# Substitutions in a nanobody against a ferredoxin

The target is a ferredoxin from Hyphomonadaceae, possibly one domain of the full protein.

Target sequence: MAYRIHIHRRSTHWAKPSEGNITLDEVKALALKYPYLDFVEREERVGIGQCCGGKVCWTDDNILMGFQFAEGQLTADYVDDETVCRALYLAGLLKAKVQGDEGEFYRAGADGVEHYKS

Starting nanobody sequence: QVQLQESGGGLVQAGGSLRLSCAASGRTSSIAVMGWFRQAPGKEREFVATVSLIDGDIVYADFVKGRFTLSRDNAKNMVYLQMNSLKPEDTAVYYCGAKTFPGYPRLVRLYGYWGQGTQVTVSS

In silico complex, binder last:
């Protein structure tokens, strides 16, 4: 079972999209603006009808630290301390929050990353 | 795929100066942040000073207090640490470190490339 983290603008990552979205255009704009980011479009369907979006990747060829864009959020399904740090950096650029599957929010601390419940 | 080589360490009396150099080679275009860290015996490796190769922003540890100056030569993929007013407390192995994304320059564990280290010893 993969634990995931989500970059989003809602009260929780499972809240309705009407609470707030990161747009595909914003994500593409980040990749154009910053040379350490790339956006790889995926136009194939995934079993349940999800067919559009893509993945925000770091140009250092570490595909595992990429973030899948879908439904106004970015999601990573490989999570360690470095992935969370990269998520927090990207969330800062997007004025968004980072939250794990168990509902905890992340923030930067003096010795690494911290989490808290809202 | 990135190699870092430090030089410039040595023995110096308190109040003295040393200049450390770090040369990067290999896939240097992937480096976003590069700089200096140190490790004293029995202690964890700690952040000293880094520069973003994306925007030139330089960050220093609080203990530096203007005594050390970090500079770079982009044409040669070199980063330098000028260390002045050295104290015995500055005695450590100094490491050049590099990482491939620009955020969180102070977090040692995010650095994936390291040199072999250069010993700096400050005698009283």
């Amino acid at each position: 079972m993969a634990y995931r983290i989500h970059i989003h603008r809602r009260s929780t990552h499972w809240a309705k999209p009407s609470e707030g979205n990161i747009t595909l255009d914003e994500v593409k704009a980040l990749a154009l603006k910053y040379p350490y980011l790339d956006f790889v479009e995926r136009e194939e369907r995934v079993g349940i009808g999800q067919c559009c979006g893509g993945k925000v990747c770091w140009t250092d060829d570490n595909i595992l630290m990429g973030f899948q864009f879908a439904e106004g959020q970015l999601t990573a399904d490989y999570v360690d301390d470095e992935t969370v740090c990269r998520a927090l950096y990207l969330a800062g650029l997007l004025k968004a929050k980072v939250q794990g599957d168990e509902g905890e929010f992340y923030r930067a601390g003096a010795d690494g990353v911290e989490h808290y419940k809202s | 795929q990135v190699q870092l080589q430090e030089s410039g360490g040595g023995l110096v009396q308190a109040g003295g100066s040393l200049r450390l150099s770090c040369a990067a080679s290999g896939r240097t275009s992937s480096i976003a942040v590069m700089g200096w860290f140190r490790q004293a015996p029995g202690k964890e490796r700690e952040f000293v000073a880094t520069v973003s190769l994306i925007d030139g922003d330089i960050v220093y540890a609080d203990f530096v207090k203007g005594r050390f100056t970090l500079s770079r030569d982009n044409a040669k993929n070199m980063v330098y640490l000028q260390m002045n007013s050295l104290k015995p407390e500055d005695t450590a192995v100094y490491y050049c470190g590099a990482k491939t994304f620009p955020g969180y320059p102070r977090l040692v564990r995010l650095y994936g490339y390291w040199g072999q280290g250069t010993q700096v010893t400050v005698s009283s």

The target site combines a helix bearing Asp81, Glu82, Cys85, Arg86 and Tyr89, the strand residues Trp58 and Ala108, and loops around Tyr36, Asp60 and Gly112. Numbering is sequential along each chain, with no antibody scheme.

All structures and binding outcomes here are computed predictions, not experimental measurements. Each variant alters the binder and is compared with the parent sequence, the best design up to that point.

## Tyrosine in place of Ile54, tryptophan in place of Arg109 and Leu110

Ile54 in CDR2 touches target Pro35 and Tyr36. In CDR3, Arg109 forms a salt bridge with target Asp81 and a hydrogen bond to the Asp111 backbone, while Leu110 meets target Glu82 and Cys85. Is this variant predicted to be better, worse or tied?

Result: Far worse, with no reliable placement on the target. Three bulky rings may crowd the interface.

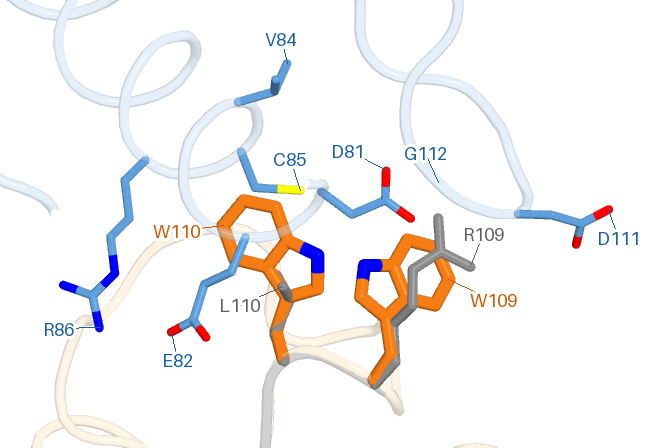
Tryptophan in place of Arg109 and Leu110, overlaid on the parent pose near target Asp81, Glu82 and Cys85, with old side chains gray, new ones orange and target residues blue. Throughout, dashed lines are the polar contacts of just the one model drawn; a bond that most other predictions lack is treated as absent in the text.

## Isoleucine in place of Ser30, asparagine in place of Arg109

Ser30 in CDR1 has no lasting contact; Arg109 holds target Asp81 and Asp111. Do these substitutions weaken the predicted interaction?

Result: No, it tightens, and this becomes the parent sequence. Ile30 packs against target Asp60, binder Phe101 gains target Cys85, and Asn109 has no steady partner. Added packing may outweigh the lost salt bridge, though neither substitution is tested alone.

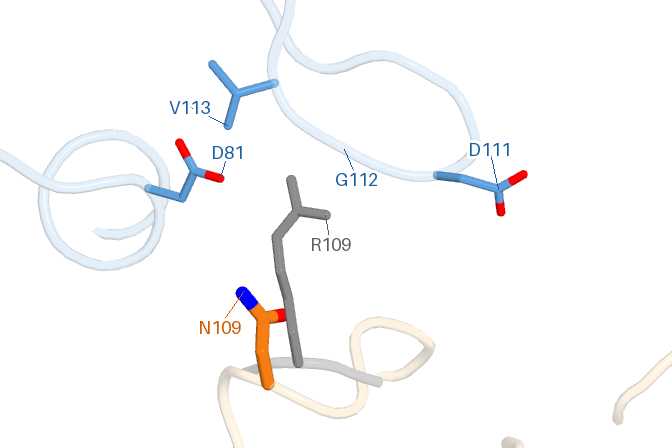
Asparagine in place of Arg109, near target Asp81 and Asp111.

## Serine in place of Arg27, tyrosine in place of Pro102, isoleucine in place of Tyr104

Arg27 in CDR1 pairs with target Asp61 and hydrogen-bonds to the Thr59 backbone. In CDR3, Pro102 rests on target Tyr36 and Tyr89, and Tyr104 on target Cys85 and Ala108. Should we expect binding to stay intact or change?

Result: Expect a large change for the worse. No convincing complex emerges, perhaps because three contact points are disturbed together.

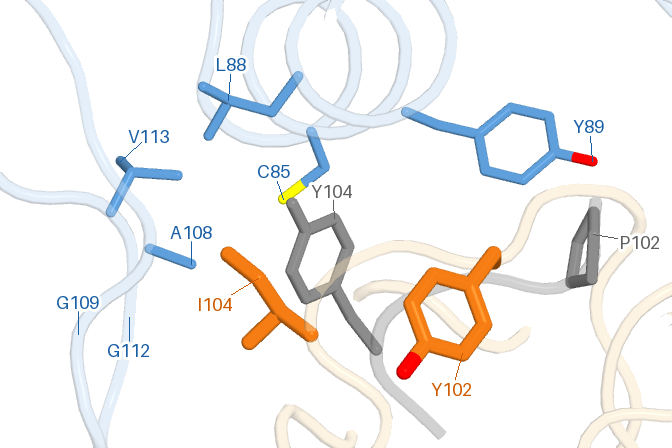
Isoleucine in place of Tyr104 and tyrosine in place of Pro102, near target Cys85, Tyr89 and Ala108.

## Tyrosine in place of Ile54, leucine in place of Gly103

Ile54 touches target Tyr36, and Gly103 in CDR3 grazes target Tyr89. How would you characterise the predicted effect?

Result: Strongly unfavourable, leaving the binder's position uncertain. Both variants carrying Tyr54 fare badly, hinting that the ring fits poorly, but neither isolates it.

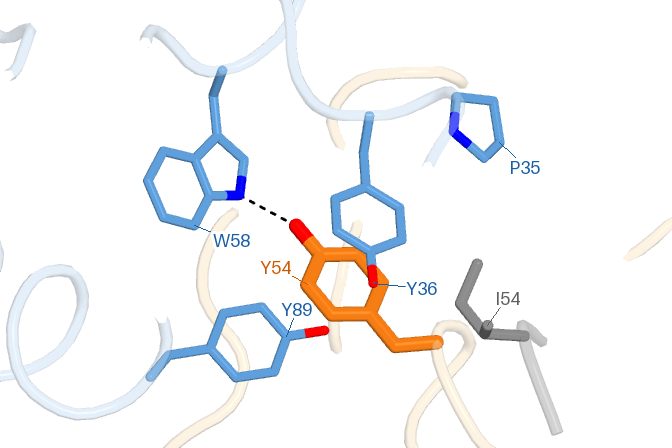
Tyrosine in place of Ile54, near target Pro35, Tyr36 and Tyr89.

## Tyrosine in place of Arg27, Phe101 and Pro102

Arg27 holds target Thr59 and Asp61. Phe101 in CDR3 lies against target Trp58, Cys85 and Arg86, and Pro102 against target Tyr36 and Tyr89. Which tag fits the prediction: better, worse or tie?

Result: Worse by far, without a dependable binding mode. Proline restricts the backbone, so its loss may unsettle CDR3, although the other substitutions could contribute.

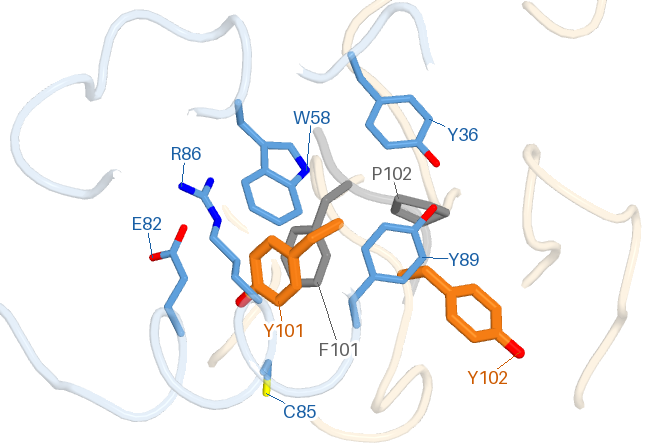
Tyrosine in place of Phe101 and Pro102, near target Tyr36, Trp58, Arg86 and Tyr89.

## Glutamine in place of Phe101

The Phe101 ring covers target Trp58, Cys85 and Arg86. Does glutamine weaken the modelled interaction?

Result: Yes, severely, and the binder no longer docks convincingly. This lone substitution suggests that the patch needs a hydrophobic partner, a role that a polar amide fills poorly.

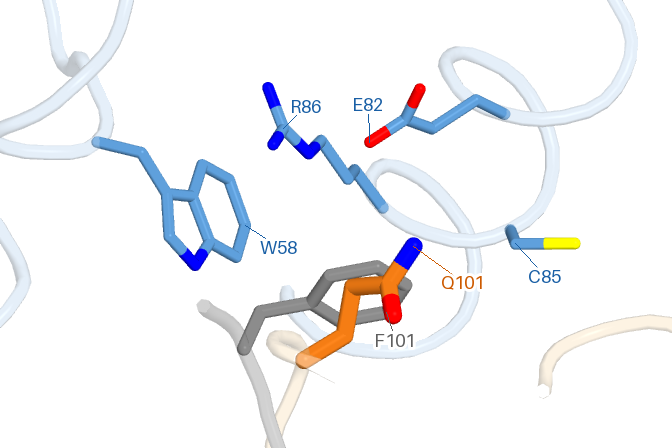
Glutamine in place of Phe101, near target Trp58, Cys85 and Arg86.

## Tyrosine in place of Phe101, glutamine in place of Gly103, valine in place of Tyr104

Phe101 occupies that same patch, Gly103 skims target Tyr89, and Tyr104 meets target Cys85 and Ala108. Should we expect these substitutions to change binding?

Result: Yes, predicted binding improves, and this becomes the parent sequence. Tyr101 adds target Glu82, Gln103 packs against target Cys85, Leu88 and Tyr89, and Val104 adds target Asp111 and Gly112.

The binder shifts, bringing Ser29 onto target Pro35 and Ile30 onto target Tyr36, which Ile54 leaves. Arg27 trades its salt bridge and backbone bond for another hydrogen bond to target Thr59. Broader packing plausibly explains the gain, but the credit cannot be divided.

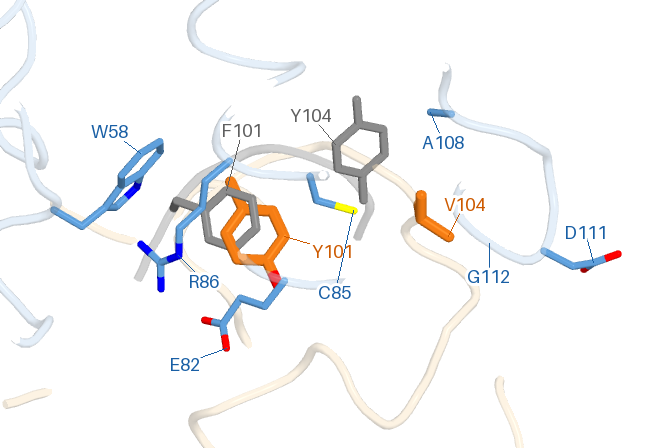
Valine in place of Tyr104 and tyrosine in place of Phe101, near target Trp58, Glu82, Cys85 and Ala108.

## Serine in place of Ile30, tyrosine in place of Val33, phenylalanine in place of Val104

Ile30 touches target Tyr36 and Asp60, while Val33, also in CDR1, has no steady partner. Val104 meets target Cys85, Ala108, Asp111 and Gly112. What is the effect on predicted binding?

Result: Very unfavourable, with no clear docking arrangement. Lost isoleucine packing or the two added rings could be responsible.

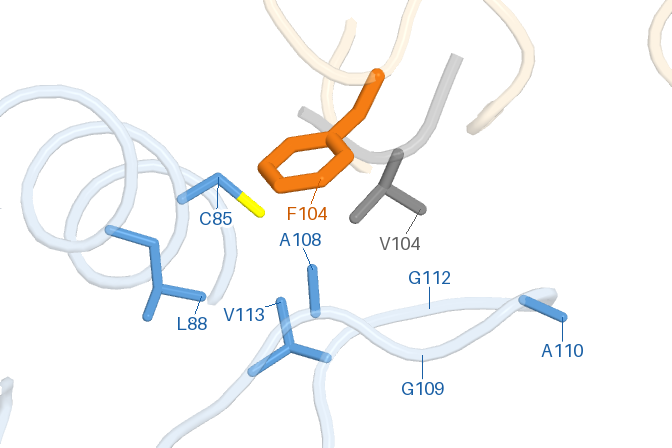
Phenylalanine in place of Val104, near target Cys85, Leu88 and Ala108.

## Leucine in place of Tyr101, tyrosine in place of Val104, arginine in place of Asn109

Tyr101 contacts target Trp58, Glu82, Cys85 and Arg86; Val104 spans target Cys85, Ala108, Asp111 and Gly112; Asn109 lacks a partner. Is the prediction better, worse or a tie?

Result: Better, giving a new parent sequence. Leu101 fits against target Trp58, Cys85, Arg86 and Tyr89, Tyr104 keeps target Cys85 and Ala108, and Arg109 restores the salt bridge to target Asp81.

Binder Ala32 and Pro102 gain target Tyr36, and Ile30 gains target Thr59, while binder Ser29, Ile54 and Gln103 lose some packing. Hydrophobic fit and charge pairing may both help.

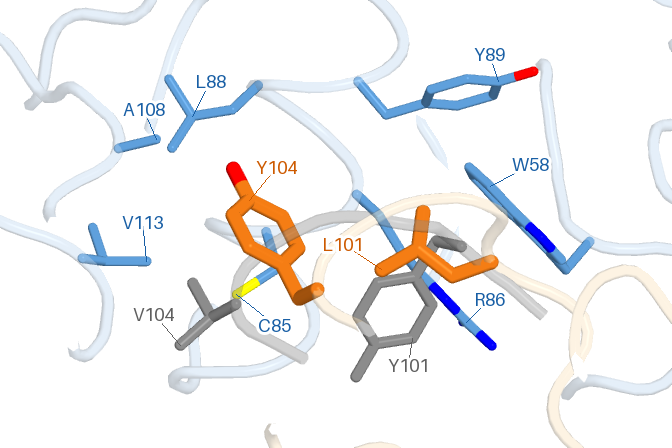
Tyrosine in place of Val104 and leucine in place of Tyr101, near target Trp58, Cys85, Tyr89 and Ala108.

## Phenylalanine in place of Ser29, threonine in place of Ile58, serine in place of Arg109

Ser29 in CDR1 brushes target Pro35, Ile58 in CDR2 makes no lasting contact, and Arg109 pairs with target Asp81. Does the predicted interaction weaken?

Result: Yes, it weakens. Phe29 and Thr58 add no packing, and Ser109 gives up the salt bridge, probably an uncompensated loss.

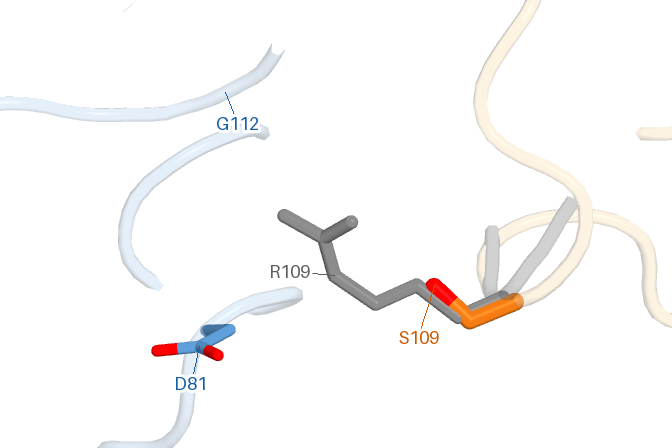
Serine in place of Arg109, near target Asp81 and Gly112.

## Arginine in place of Ser29, serine in place of Thr100

Ser29 lightly touches target Pro35, and the backbone of Thr100 in CDR3 hydrogen-bonds to target Trp58. Is binding expected to stay intact?

Result: No, it is predicted to be much worse. Arg29 still only grazes target Pro35, while Ser100 keeps the backbone bond, touches target Tyr36 and hydrogen-bonds to Asp60. Binder Gln1 loses target Asp60, and Arg27 loses target Thr59. These mixed changes do not explain so large a decline.

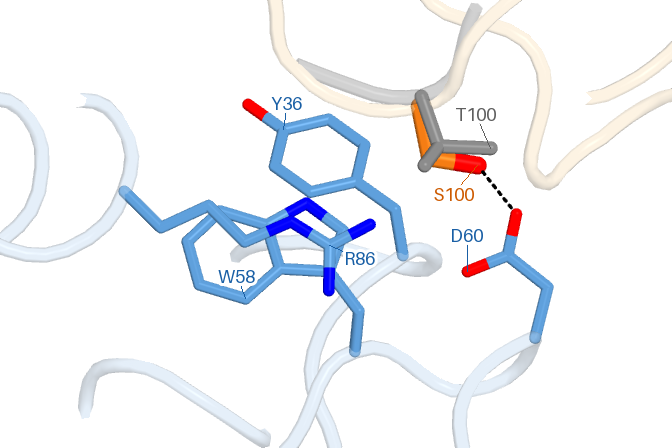
Serine in place of Thr100, near target Tyr36, Trp58 and Asp60.

## Serine in place of Ile30, phenylalanine in place of Leu101, lysine in place of Arg109

Ile30 lies against target Tyr36, Thr59 and Asp60, Leu101 covers the patch around target Trp58, and Arg109 pairs with target Asp81. How does predicted binding respond?

Result: It suffers greatly, and no trustworthy complex forms. Earlier parents accommodate Phe101, and lysine keeps the positive charge, so losing Ile30 is a plausible but unproven cause.

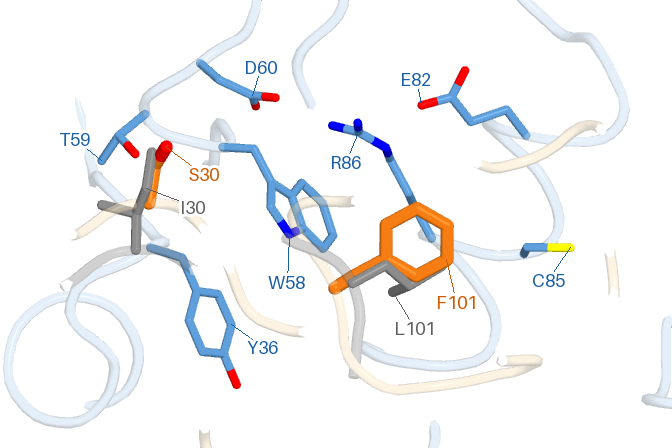
Phenylalanine in place of Leu101 and serine in place of Ile30, near target Tyr36, Trp58, Asp60 and Arg86.

## Phenylalanine in place of Ala32, methionine in place of Arg109, tyrosine in place of Leu110

Ala32 in CDR1 touches target Tyr36, Arg109 pairs with target Asp81, and Leu110 meets target Glu82 and Cys85. Is the computed outcome better, worse or a tie?

Result: Much worse, with the placement unresolved. Methionine cannot form the salt bridge, and the larger rings may crowd close contacts.

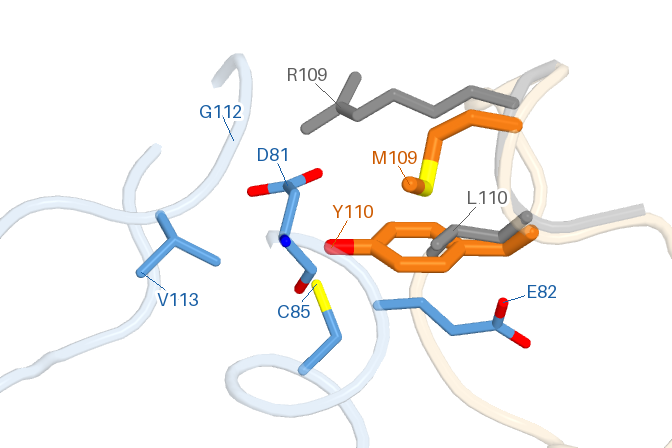
Tyrosine in place of Leu110 and methionine in place of Arg109, overlaid on the parent pose near target Asp81, Glu82 and Cys85.

## Lysine in place of Arg27, methionine in place of Ile54, leucine in place of Arg109

Arg27 hydrogen-bonds to target Thr59, Ile54 just reaches target Tyr36, and Arg109 pairs with target Asp81. Do these substitutions loosen the modelled interaction?

Result: Yes. Met54 packs against target Tyr34 and Tyr36, but Lys27 and Leu109 find no steady partners. Binder Ile30 also loses target Thr59, and binder Tyr113 loses target Asp60. The new packing apparently cannot repay these losses.

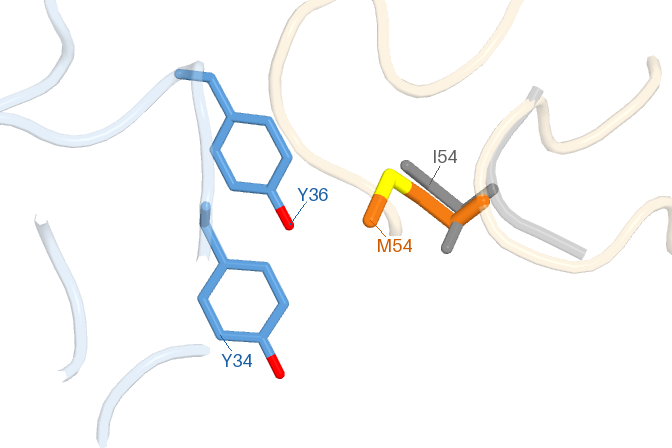
Methionine in place of Ile54, near target Tyr34 and Tyr36.

## Phenylalanine in place of Ser29 and Thr100

Ser29 skims target Pro35, and Thr100 bonds through its backbone to target Trp58. Should we expect intact or altered binding?

Result: Expect far poorer binding, with no credible docked position. Phe29 appears in an earlier variant that still docks, so crowding at position 100 seems the likelier cause.

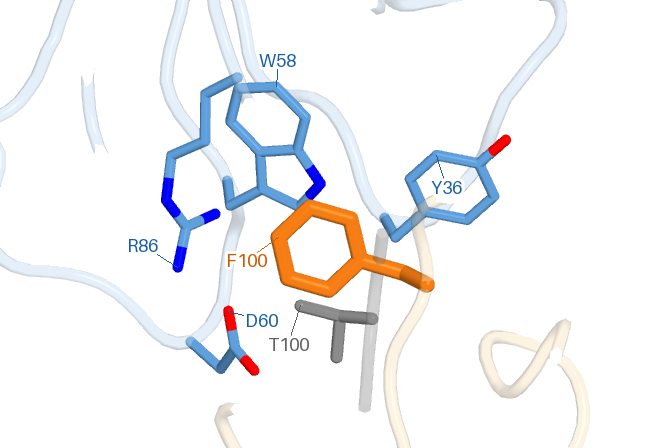
Phenylalanine in place of Thr100, near target Tyr36, Trp58, Asp60 and Arg86.

## Phenylalanine in place of Ile30, valine in place of Pro102, leucine in place of Gln103

Ile30 contacts target Tyr36, Thr59 and Asp60. Pro102 rests on target Tyr36 and Tyr89, and Gln103 on the latter. How would you characterise the predicted effect?

Result: Highly unfavourable, with no well-defined complex. Every variant replacing Pro102 fares badly, suggesting that its shape matters, though other substitutions always accompany its loss.

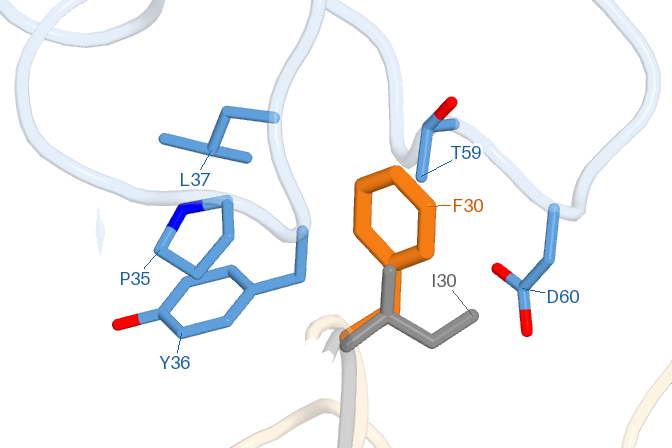
Phenylalanine in place of Ile30, overlaid on the parent pose near target Tyr36, Thr59 and Asp60.

## Glutamine in place of Pro105

Pro105 in CDR3 makes no persistent target contact. Is this variant predicted to be better, worse or tied?

Result: Better, and the substitution is kept. Gln105 has no steady partner either, so contacts do not explain the gain. A freer backbone might help the loop settle.

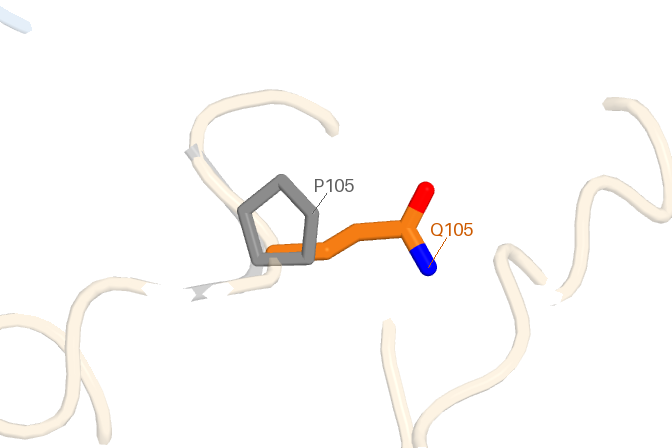
Glutamine in place of Pro105, with no target residue near enough to show.

## What the target asks of a binder

The best design overall carries isoleucine in place of Ser30, leucine in place of Phe101, and glutamine in place of both Gly103 and Pro105. It is predicted to bind far better than the starting nanobody, with a confidently modelled interface.

Final sequence: QVQLQESGGGLVQAGGSLRLSCAASGRTSIIAVMGWFRQAPGKEREFVATVSLIDGDIVYADFVKGRFTLSRDNAKNMVYLQMNSLKPEDTAVYYCGAKTLPQYQRLVRLYGYWGQGTQVTVSS

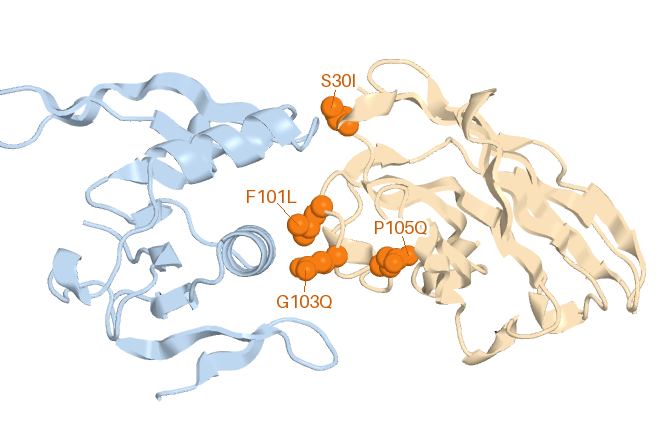
The final complex, with the target pale blue, the binder pale orange and side chains that differ from the start as orange spheres.

The predictions favour a hydrophobic centre in CDR3, with Leu101 against target Trp58, Cys85, Arg86 and Tyr89, and Pro102 against target Tyr36 and Tyr89. Around it, the Thr100 backbone bonds to target Trp58, Gln103 reaches target Tyr89, Tyr104 and Leu110 cover target Cys85, and Leu107 touches target Asp111.

In CDR1, they favour aliphatic Ile30 and small Ala32 beside target Tyr36. Polar links complete the interface: Arg27 to target Thr59, Tyr113 to target Asp60, and Arg109 to target Asp81. That salt bridge seems worth keeping, although improved variants can lack it.

The predictions argue most directly against glutamine at binder position 101. With less certainty, because the substitutions come in groups, they discourage replacing Ile30, Thr100 or Pro102, or introducing several large aromatic side chains at once.